The binder covers an exposed strand edge on a SecB-like chaperone from Corynebacterium, along with the largely hydrophobic groove between that strand and the neighboring helices. All structures and effects described here are computed, and none has been confirmed by experiment.

Target sequence, possibly one domain of the protein: MAINCAPQDELRVQAGRIAGNANLRDIRLTQSDVRLHFVPNPTASLSVELDISPEAEIAPAIGDSAGLLLVSCGFSVTISSDAEDVTDSVATLQSEFTAAFTHTLFDEASDEELEAFANTTGLFALYPYAREYISDCTRRLGLPTLVLDLFKP

Starting design, an 85-residue minibinder: KRRKKHARIKITFDGGDIEAAIEALFFLAFFVFQSRREDDPERFKRAILRFVRFLRERFGLKYVDKFEVTIDDDGNIDITVVFRN

Predicted starting complex, target first:
Amino acid sequence: MAINCAPQDELRVQAGRIAGNANLRDIRLTQSDVRLHFVPNPTASLSVELDISPEAEIAPAIGDSAGLLLVSCGFSVTISSDAEDVTDSVATLQSEFTAAFTHTLFDEASDEELEAFANTTGLFALYPYAREYISDCTRRLGLPTLVLDLFKP
Amino acid sequence: KRRKKHARIKITFDGGDIEAAIEALFFLAFFVFQSRREDDPERFKRAILRFVRFLRERFGLKYVDKFEVTIDDDGNIDITVVFRN
């Protein structure tokens, strides 16, 4: 997919200074809560809300003299129905993924550089894992395929 | 006590195709974070609208029925998009 990027040379240079020296060491799911609250009417319109919240922090090194840069990102999905005046969501899928980087310059990074790193390099490292996880969860909740099961003997 | 910044994106598709909606949500969220570097809120909103129109074409939808973008004082972003056939 071709994505039109905004003009961002200065911001990319800031993120690039840190990203050029960062080495990704680990990605893992650090929290998950997946709930199907009710089975929606097959003909109802559904809406989906995604909340993405990346955050970076520096953690003490484990087995290495350099510190670790951790990027944690919440990926929270809420699925709602417009059928009837229902106050509860159809489903909620909360997840948190964490990426760990080693970096020789973490101690010199400003809060602004860390935030830029989280919103770019960190988030982009986590994004494919979260997308696959949420897609898998949605399929396991059966939301689109429940209609197909009703029409198959 | 630094608050997390986030982007909150809501998409509605006619017919309830949830897999398409989730795919569109992830593409739009990715673009929003790529574009977050814009200092000018109006250029940012216009860039998002152009990308929403790209998504409409990708998913074969006739028009965008609703498009709202708000940015609060903390820099949190809320986007609502409704696609119709």
């Amino acid at each position: 997919m071709a994505i039109n990027c905004a003009p961002q040379d200065e911001l990319r240079v800031q993120a690039g200074r840190i990203a050029g020296n960062a080495n990704l060491r680990d990605i893992r799911l650090t929290q998950s809560d997946v709930r199907l609250h009710f089975v929606p009417n097959p003909t109802a319109s559904l809406s989906v809300e995604l909340d993405i919240s990346p955050e970076a922090e520096i953690a003490p090194a484990i087995g290495d003299s350099a510190g670790l840069l951790l990027v944690s990102c919440g990926f929270s999905v809420t699925i709602s129905s417009d059928a009837e005046d229902v106050t509860d969501s159809v489903a909620t899928l909360q997840s948190e993924f964490t990426a760990a980087f080693t970096h020789t310059l973490f101690d010199e990074a400003s809060d602004e550089e860390l935030e830029a790193f989280a919103n770019t390099t960190g988030l982009f490292a986590l994004y494919p894992y979260a997308r696959e996880y949420i897609s898998d969860c949605t399929r396991r909740l059966g939301l689109p395929t429940l209609v197909l099961d009703l029409f198959k003997p | 006590k630094r608050r997390k910044k986030h982007a909150r994106i809501k998409i509605t598709f006619d017919g309830g195709d949830i897999e398409a909606a989730i795919e569109a949500l992830f593409f739009l969220a990715f673009f929003v974070f790529q574009s977050r570097r814009e200092d000018d809120p109006e250029r940012f909103k216009r860039a998002i609208l152009r990308f929403v129109r790209f998504l409409r074409e990708r998913f074969g939808l006739k028009y965008v029925d609703k498009f709202e973008v708000t940015i609060d004082d903390d820099g949190n972003i809320d986007i609502t998009v409704v696609f119709r056939n």

The binder's first strand pairs with the target's edge through backbone hydrogen bonds from A7, I9 and I11 to target I52, L50 and V48. Its first helix lays I18, I22, L25, F26, A29, F30 and F33 along the groove. Each step makes changes to the incumbent, the best binder design so far.

## Step 1: K5R, I9V, K10V

Together, K5R, I9V and K10V are predicted to weaken binding. Arginine in the binder's opening loop loses the salt bridge that K5 makes with target E115. In the strand, V9 keeps the backbone bond to target L50, while position 10 trades target S47 for E49. No single change can be blamed.

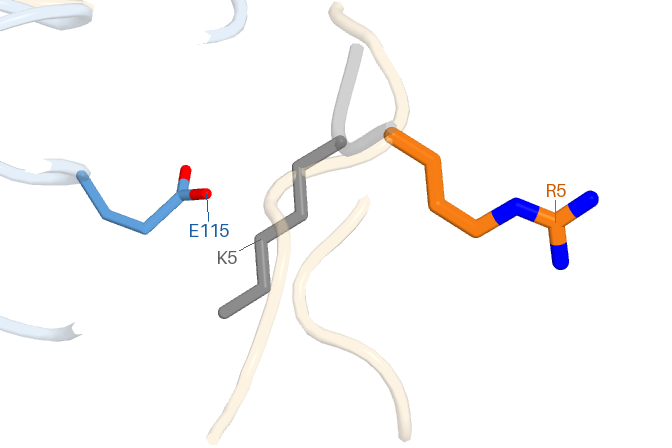
K5R beside target E115, with the old side chain gray, the new one orange and the target's residues blue. Throughout, dashed lines are the polar contacts of just the one model drawn; the text follows the consensus of the predictions, so the two can differ.

## Step 2: I9K, D14R, F54E

Predicted affinity falls sharply with I9K, D14R and F54E, and the binder has no reliable placement. D14 and F54 only graze the target in the incumbent, whereas I9 pairs with target L50. A charge within that paired strand is a plausible cause, though it is not isolated.

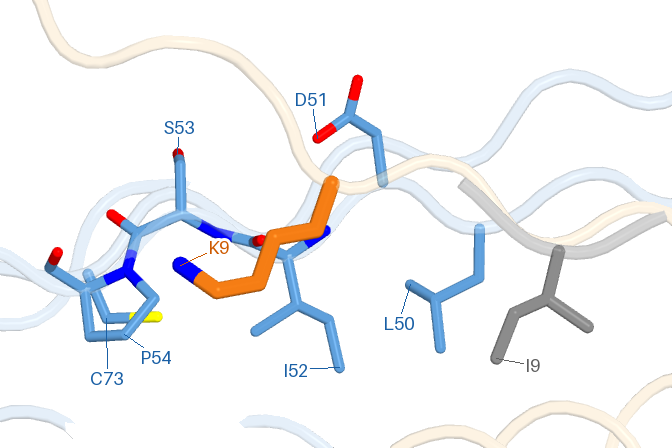
I9K laid onto the incumbent's pose, near target L50, D51 and I52.

## Step 3: F26Y, S35D, F54Y

The design with F26Y, S35D and F54Y is expected to be a weaker binder. The pose shifts, and position 26 loses target A130 and I134 as well as its backbone bond to target Y127. Positions 35 and 54 make little or no contact either way, which suggests that the greasy pocket around F26 accommodates a hydroxyl poorly.

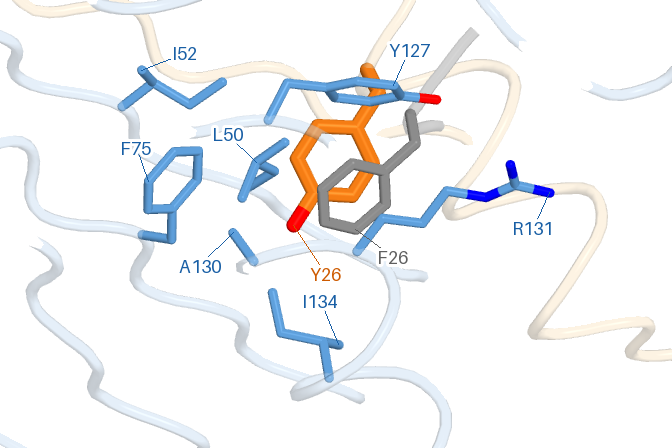
F26Y among target L50, F75, Y127, A130, R131 and I134.

## Step 4: H6N, K10E, Q34Y

The predicted effect of H6N, K10E and Q34Y is negative. H6 rests against target D51 and S53, but asparagine only skims that strand. E10 lies against target E49, where like charges may repel. Position 34 exchanges target F124 for a backbone hydrogen bond with target R12, and the pose moves.

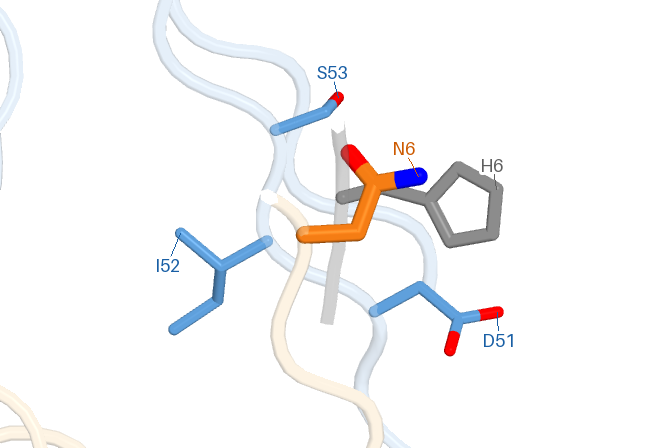
H6N beside target D51, I52 and S53.

## Step 5: K5R, I18L

K5R with I18L leaves predicted affinity about level, and the incumbent stays. Here R5 keeps the salt bridge to target E115, so its loss in step 1 is not inherent to arginine. Early in the helix, L18 gives up target L46, V48 and P144, keeps I79 and L143, and gains T138, apparently an even trade.

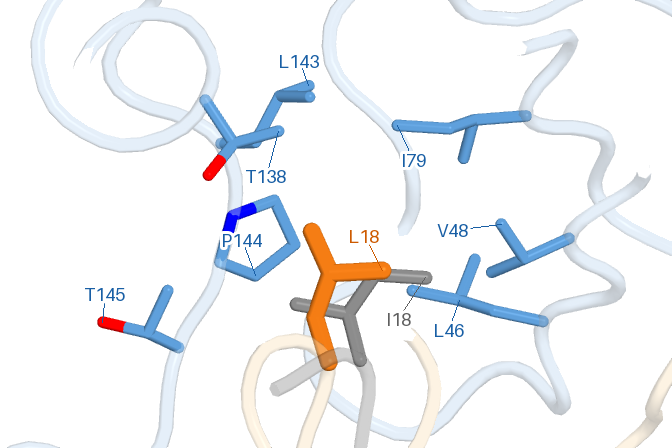
I18L among target L46, V48, I79, T138 and L143.

## Step 6: R8K, I18L, F30G

R8K, I18L and F30G have a roughly neutral predicted effect and are not adopted. K8 lacks arginine's salt bridges to target E49 and D51, and L18 sits as in step 5. G30 removes the ring lying on target F124 and Y127 but forms a backbone bond to that tyrosine. The contacts do not explain why these losses cost so little.

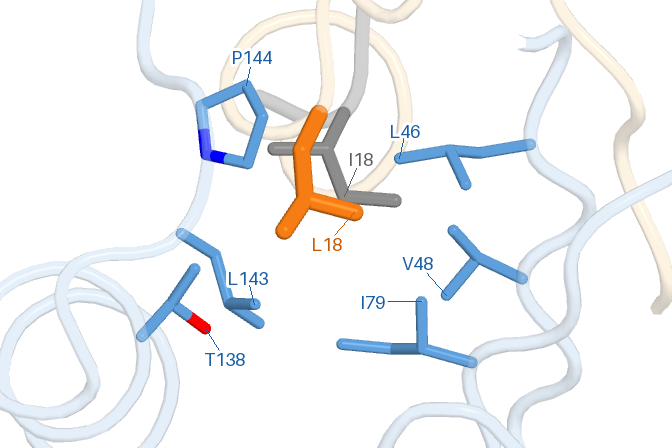
I18L with target I79, T138, L143 and P144.

## Step 7: K5W, A29S

With K5W and A29S, expected binding hardly moves, and neither is kept. Tryptophan forfeits the salt bridge to target E115 and only brushes P54 and N119. In mid-helix, serine stays against target I52 and adds a hydrogen bond to Y127. The effects may cancel, or both may be small.

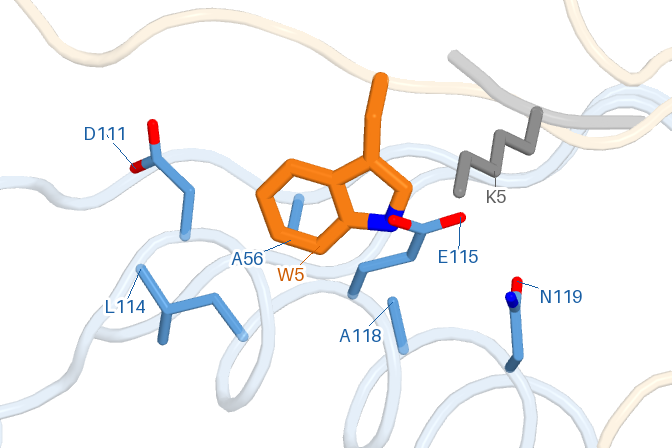
K5W near target E115 and N119, with the old binder laid onto the new pose.

## Step 8: R8E, I9A

R8E and I9A are predicted to weaken binding greatly, and no dependable pose emerges. Glutamate would face target E49 and D51, probably turning salt bridges into repulsion. Alanine favors strands less than isoleucine does and may loosen the pairing with target L50.

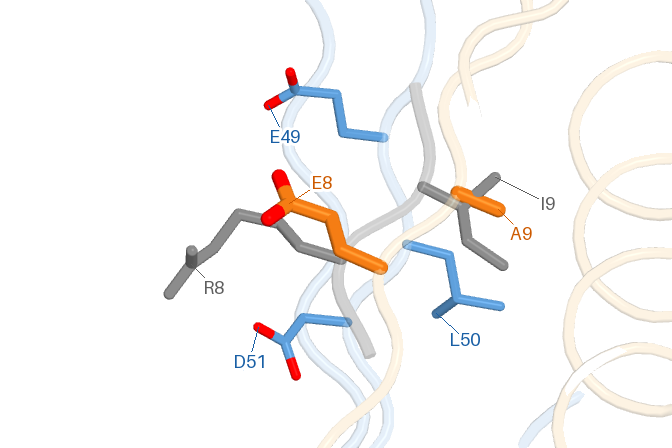
R8E and I9A opposite target E49, L50 and D51.

## Step 9: K5L, H6R, I18G

Predicted affinity falls with K5L, H6R and I18G, leaving the binder's position uncertain. Leucine cannot form the salt bridge to target E115, and arginine replaces a histidine lying on target D51 and S53. Glycine strips away the side chain that reaches target I79 and L143, and may also destabilize the helix.

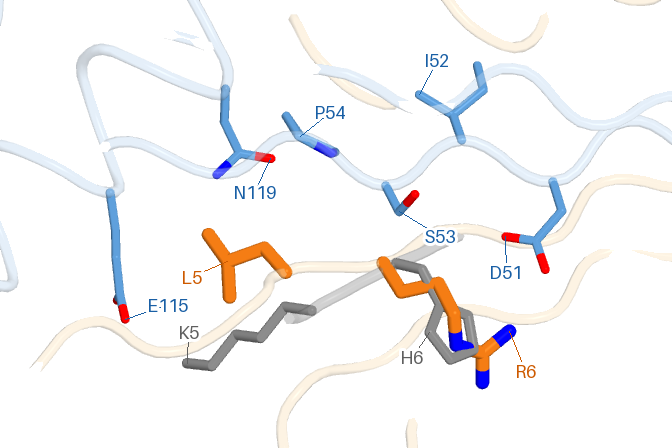
K5L and H6R near target D51, S53 and E115.

## Step 10: L25K, E38D

L25K and E38D give what is expected to be a much weaker binder, with no trustworthy pose. L25 covers target V48, E49 and L50, so lysine would probably bury a charge among hydrophobic side chains. E38D, a mild change in a loop that scarcely reaches target P7, is the less likely cause.

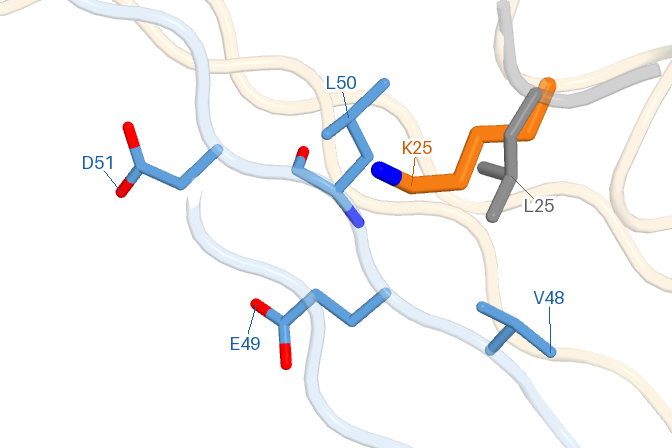
L25K laid onto the incumbent's pose, against target V48, E49 and L50.

## Step 11: R2H, I18L, F30L

R2H, I18L and F30L are predicted to strengthen binding, and all enter the incumbent. L30 keeps target F124 and Y127 and adds L123, L18 lies against target I79, T138, L143 and P144, and H2 has no lasting contact. Because I18L also appears in neutral steps, a better fit at position 30 is a reasonable but unproven explanation.

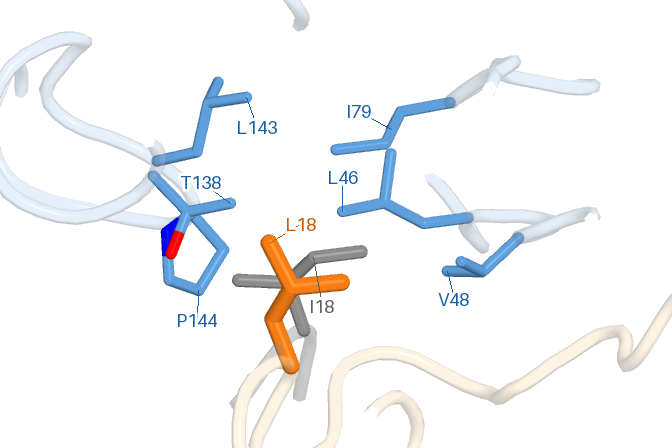
I18L near target I79, T138, L143 and P144.

## Step 12: K5H, E19Q, Q34L

For K5H, E19Q and Q34L, the predicted effect is negative. H5 reduces the salt bridge with target E115 to a hydrogen bond. On the helix, Q19 replaces the incumbent's salt bridge to target R139 with hydrogen bonds to S135 and T138. Position 34 remains marginal, so the lost charge pairs may be responsible.

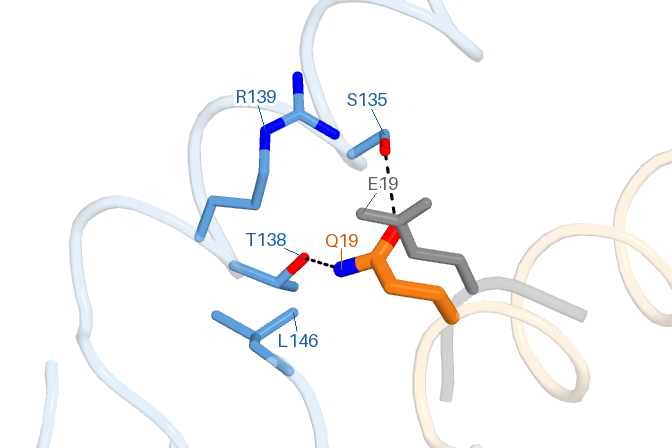
E19Q with target S135, T138, R139 and L146.

## Step 13: A29G, Q34M

Predicted affinity rises sharply with A29G and Q34M, and both are carried forward. Methionine settles onto target F124, which glutamine only grazes in the incumbent. Glycine eases off target I52, while binder F26 and L30 gain backbone hydrogen bonds to target Y127. Removing the methyl may let the helix sit closer, although the two changes cannot be separated.

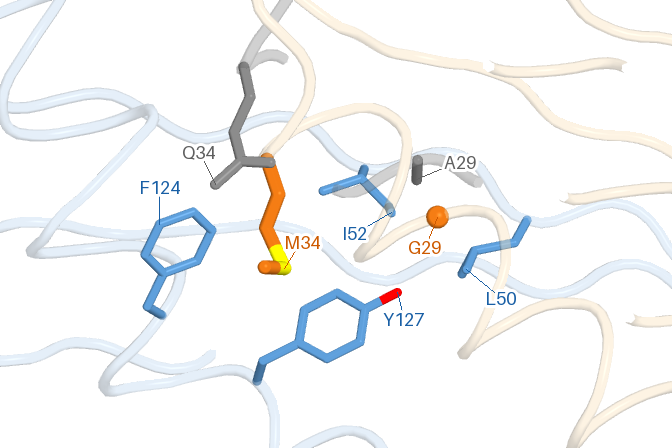
A29G and Q34M with target L50, I52, F124 and Y127.

## Step 14: K4Q, L25F

K4Q and L25F have a strongly negative predicted effect, and the binder cannot be placed with confidence. In the incumbent, K4 touches target S53 and E55, and L25 fits over target V48, E49 and L50. A rigid ring may be too bulky there; together with step 10, this suggests that position 25 needs both modest size and hydrophobicity.

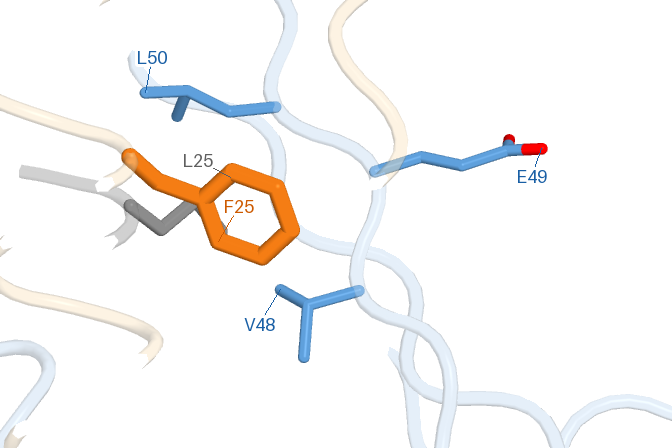
L25F against target V48, E49 and L50.

## Step 15: K4R, F27D, F33M

The design with K4R, F27D and F33M is expected to be a stronger binder and becomes the incumbent. Aspartate turns an idle helix position into a salt bridge with target R131. M33 keeps target I52 and L123 but releases P54 and N119, and R4 leaves target S53 and E55. The new charge pair is the most evident gain, though it is never tested alone.

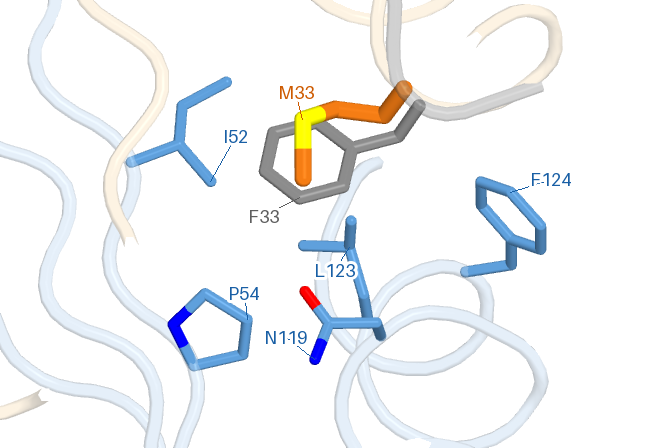
F33M among target I52, P54, N119, L123 and F124.

## Step 16: K10Y, G29I

With K10Y and G29I, predicted affinity falls steeply. Y10 moves from target E49 to hydrogen bond with S47. I29 presses on target L50 and I52, and binder L30 loses its backbone bond to target Y127. The branched side chain probably props the helix away from the groove despite adding contact of its own.

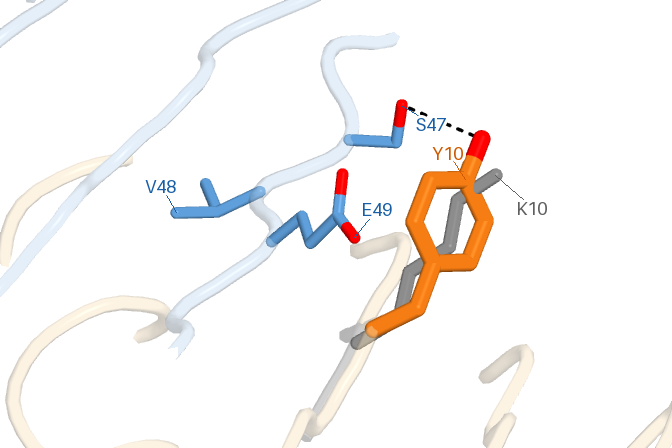
K10Y beside target S47, V48 and E49.

## Step 17: R3K, D14E, E19D

R3K, D14E and E19D leave predicted binding essentially unchanged, so the incumbent stands. K3 loses target S53, E14 still skims target S45, and D19 swaps a faint touch on target R139 for faint ones on L143 and P144. Each change preserves charge at the rim, which may explain the indifference.

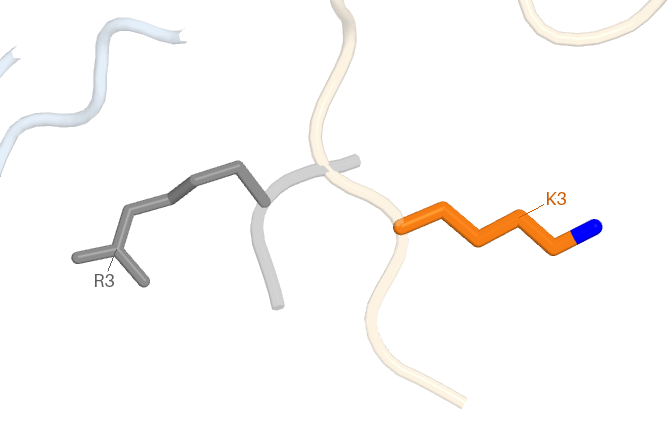
R3K, with the old binder laid onto the new pose and no target residue close enough to draw.

## The resulting design

The best design comes from step 15 and is predicted to bind far more strongly than the start, with a confidently modelled interface. It carries R2H, K4R, I18L, F27D, A29G, F30L, F33M and Q34M.

Final sequence: KHRRKHARIKITFDGGDLEAAIEALFDLGLFVMMSRREDDPERFKRAILRFVRFLRERFGLKYVDKFEVTIDDDGNIDITVVFRN

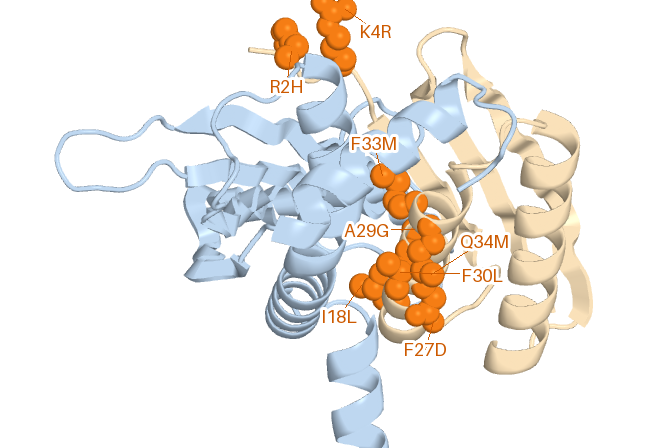
The final complex, with the target pale blue, the binder pale orange and the side chains that differ from the start as orange spheres.

## What this target wants

The predictions favor a binder strand paired with the target's edge from L46 to I52, through A7, I9, I11 and F13. They favor keeping isoleucine at 9 and a positive side chain at 8, opposite target E49 and D51.

Along the helix, they favor leucine or isoleucine at 18, leucine at 25 and phenylalanine at 26. Glycine at 29, with L30, M33 and M34, suits the surface formed by target I52, L123, F124 and Y127. At the rim, D27 complements target R131, and K5 pairs with target E115, though that bridge appears dispensable.

Since changes always come in groups, individual preferences remain inferences. The designs predicted to be weaker argue against an acid at 8, lysine or alanine at 9, glycine at 18, a charge or ring at 25, a hydroxyl at 26 and a bulky side chain at 29.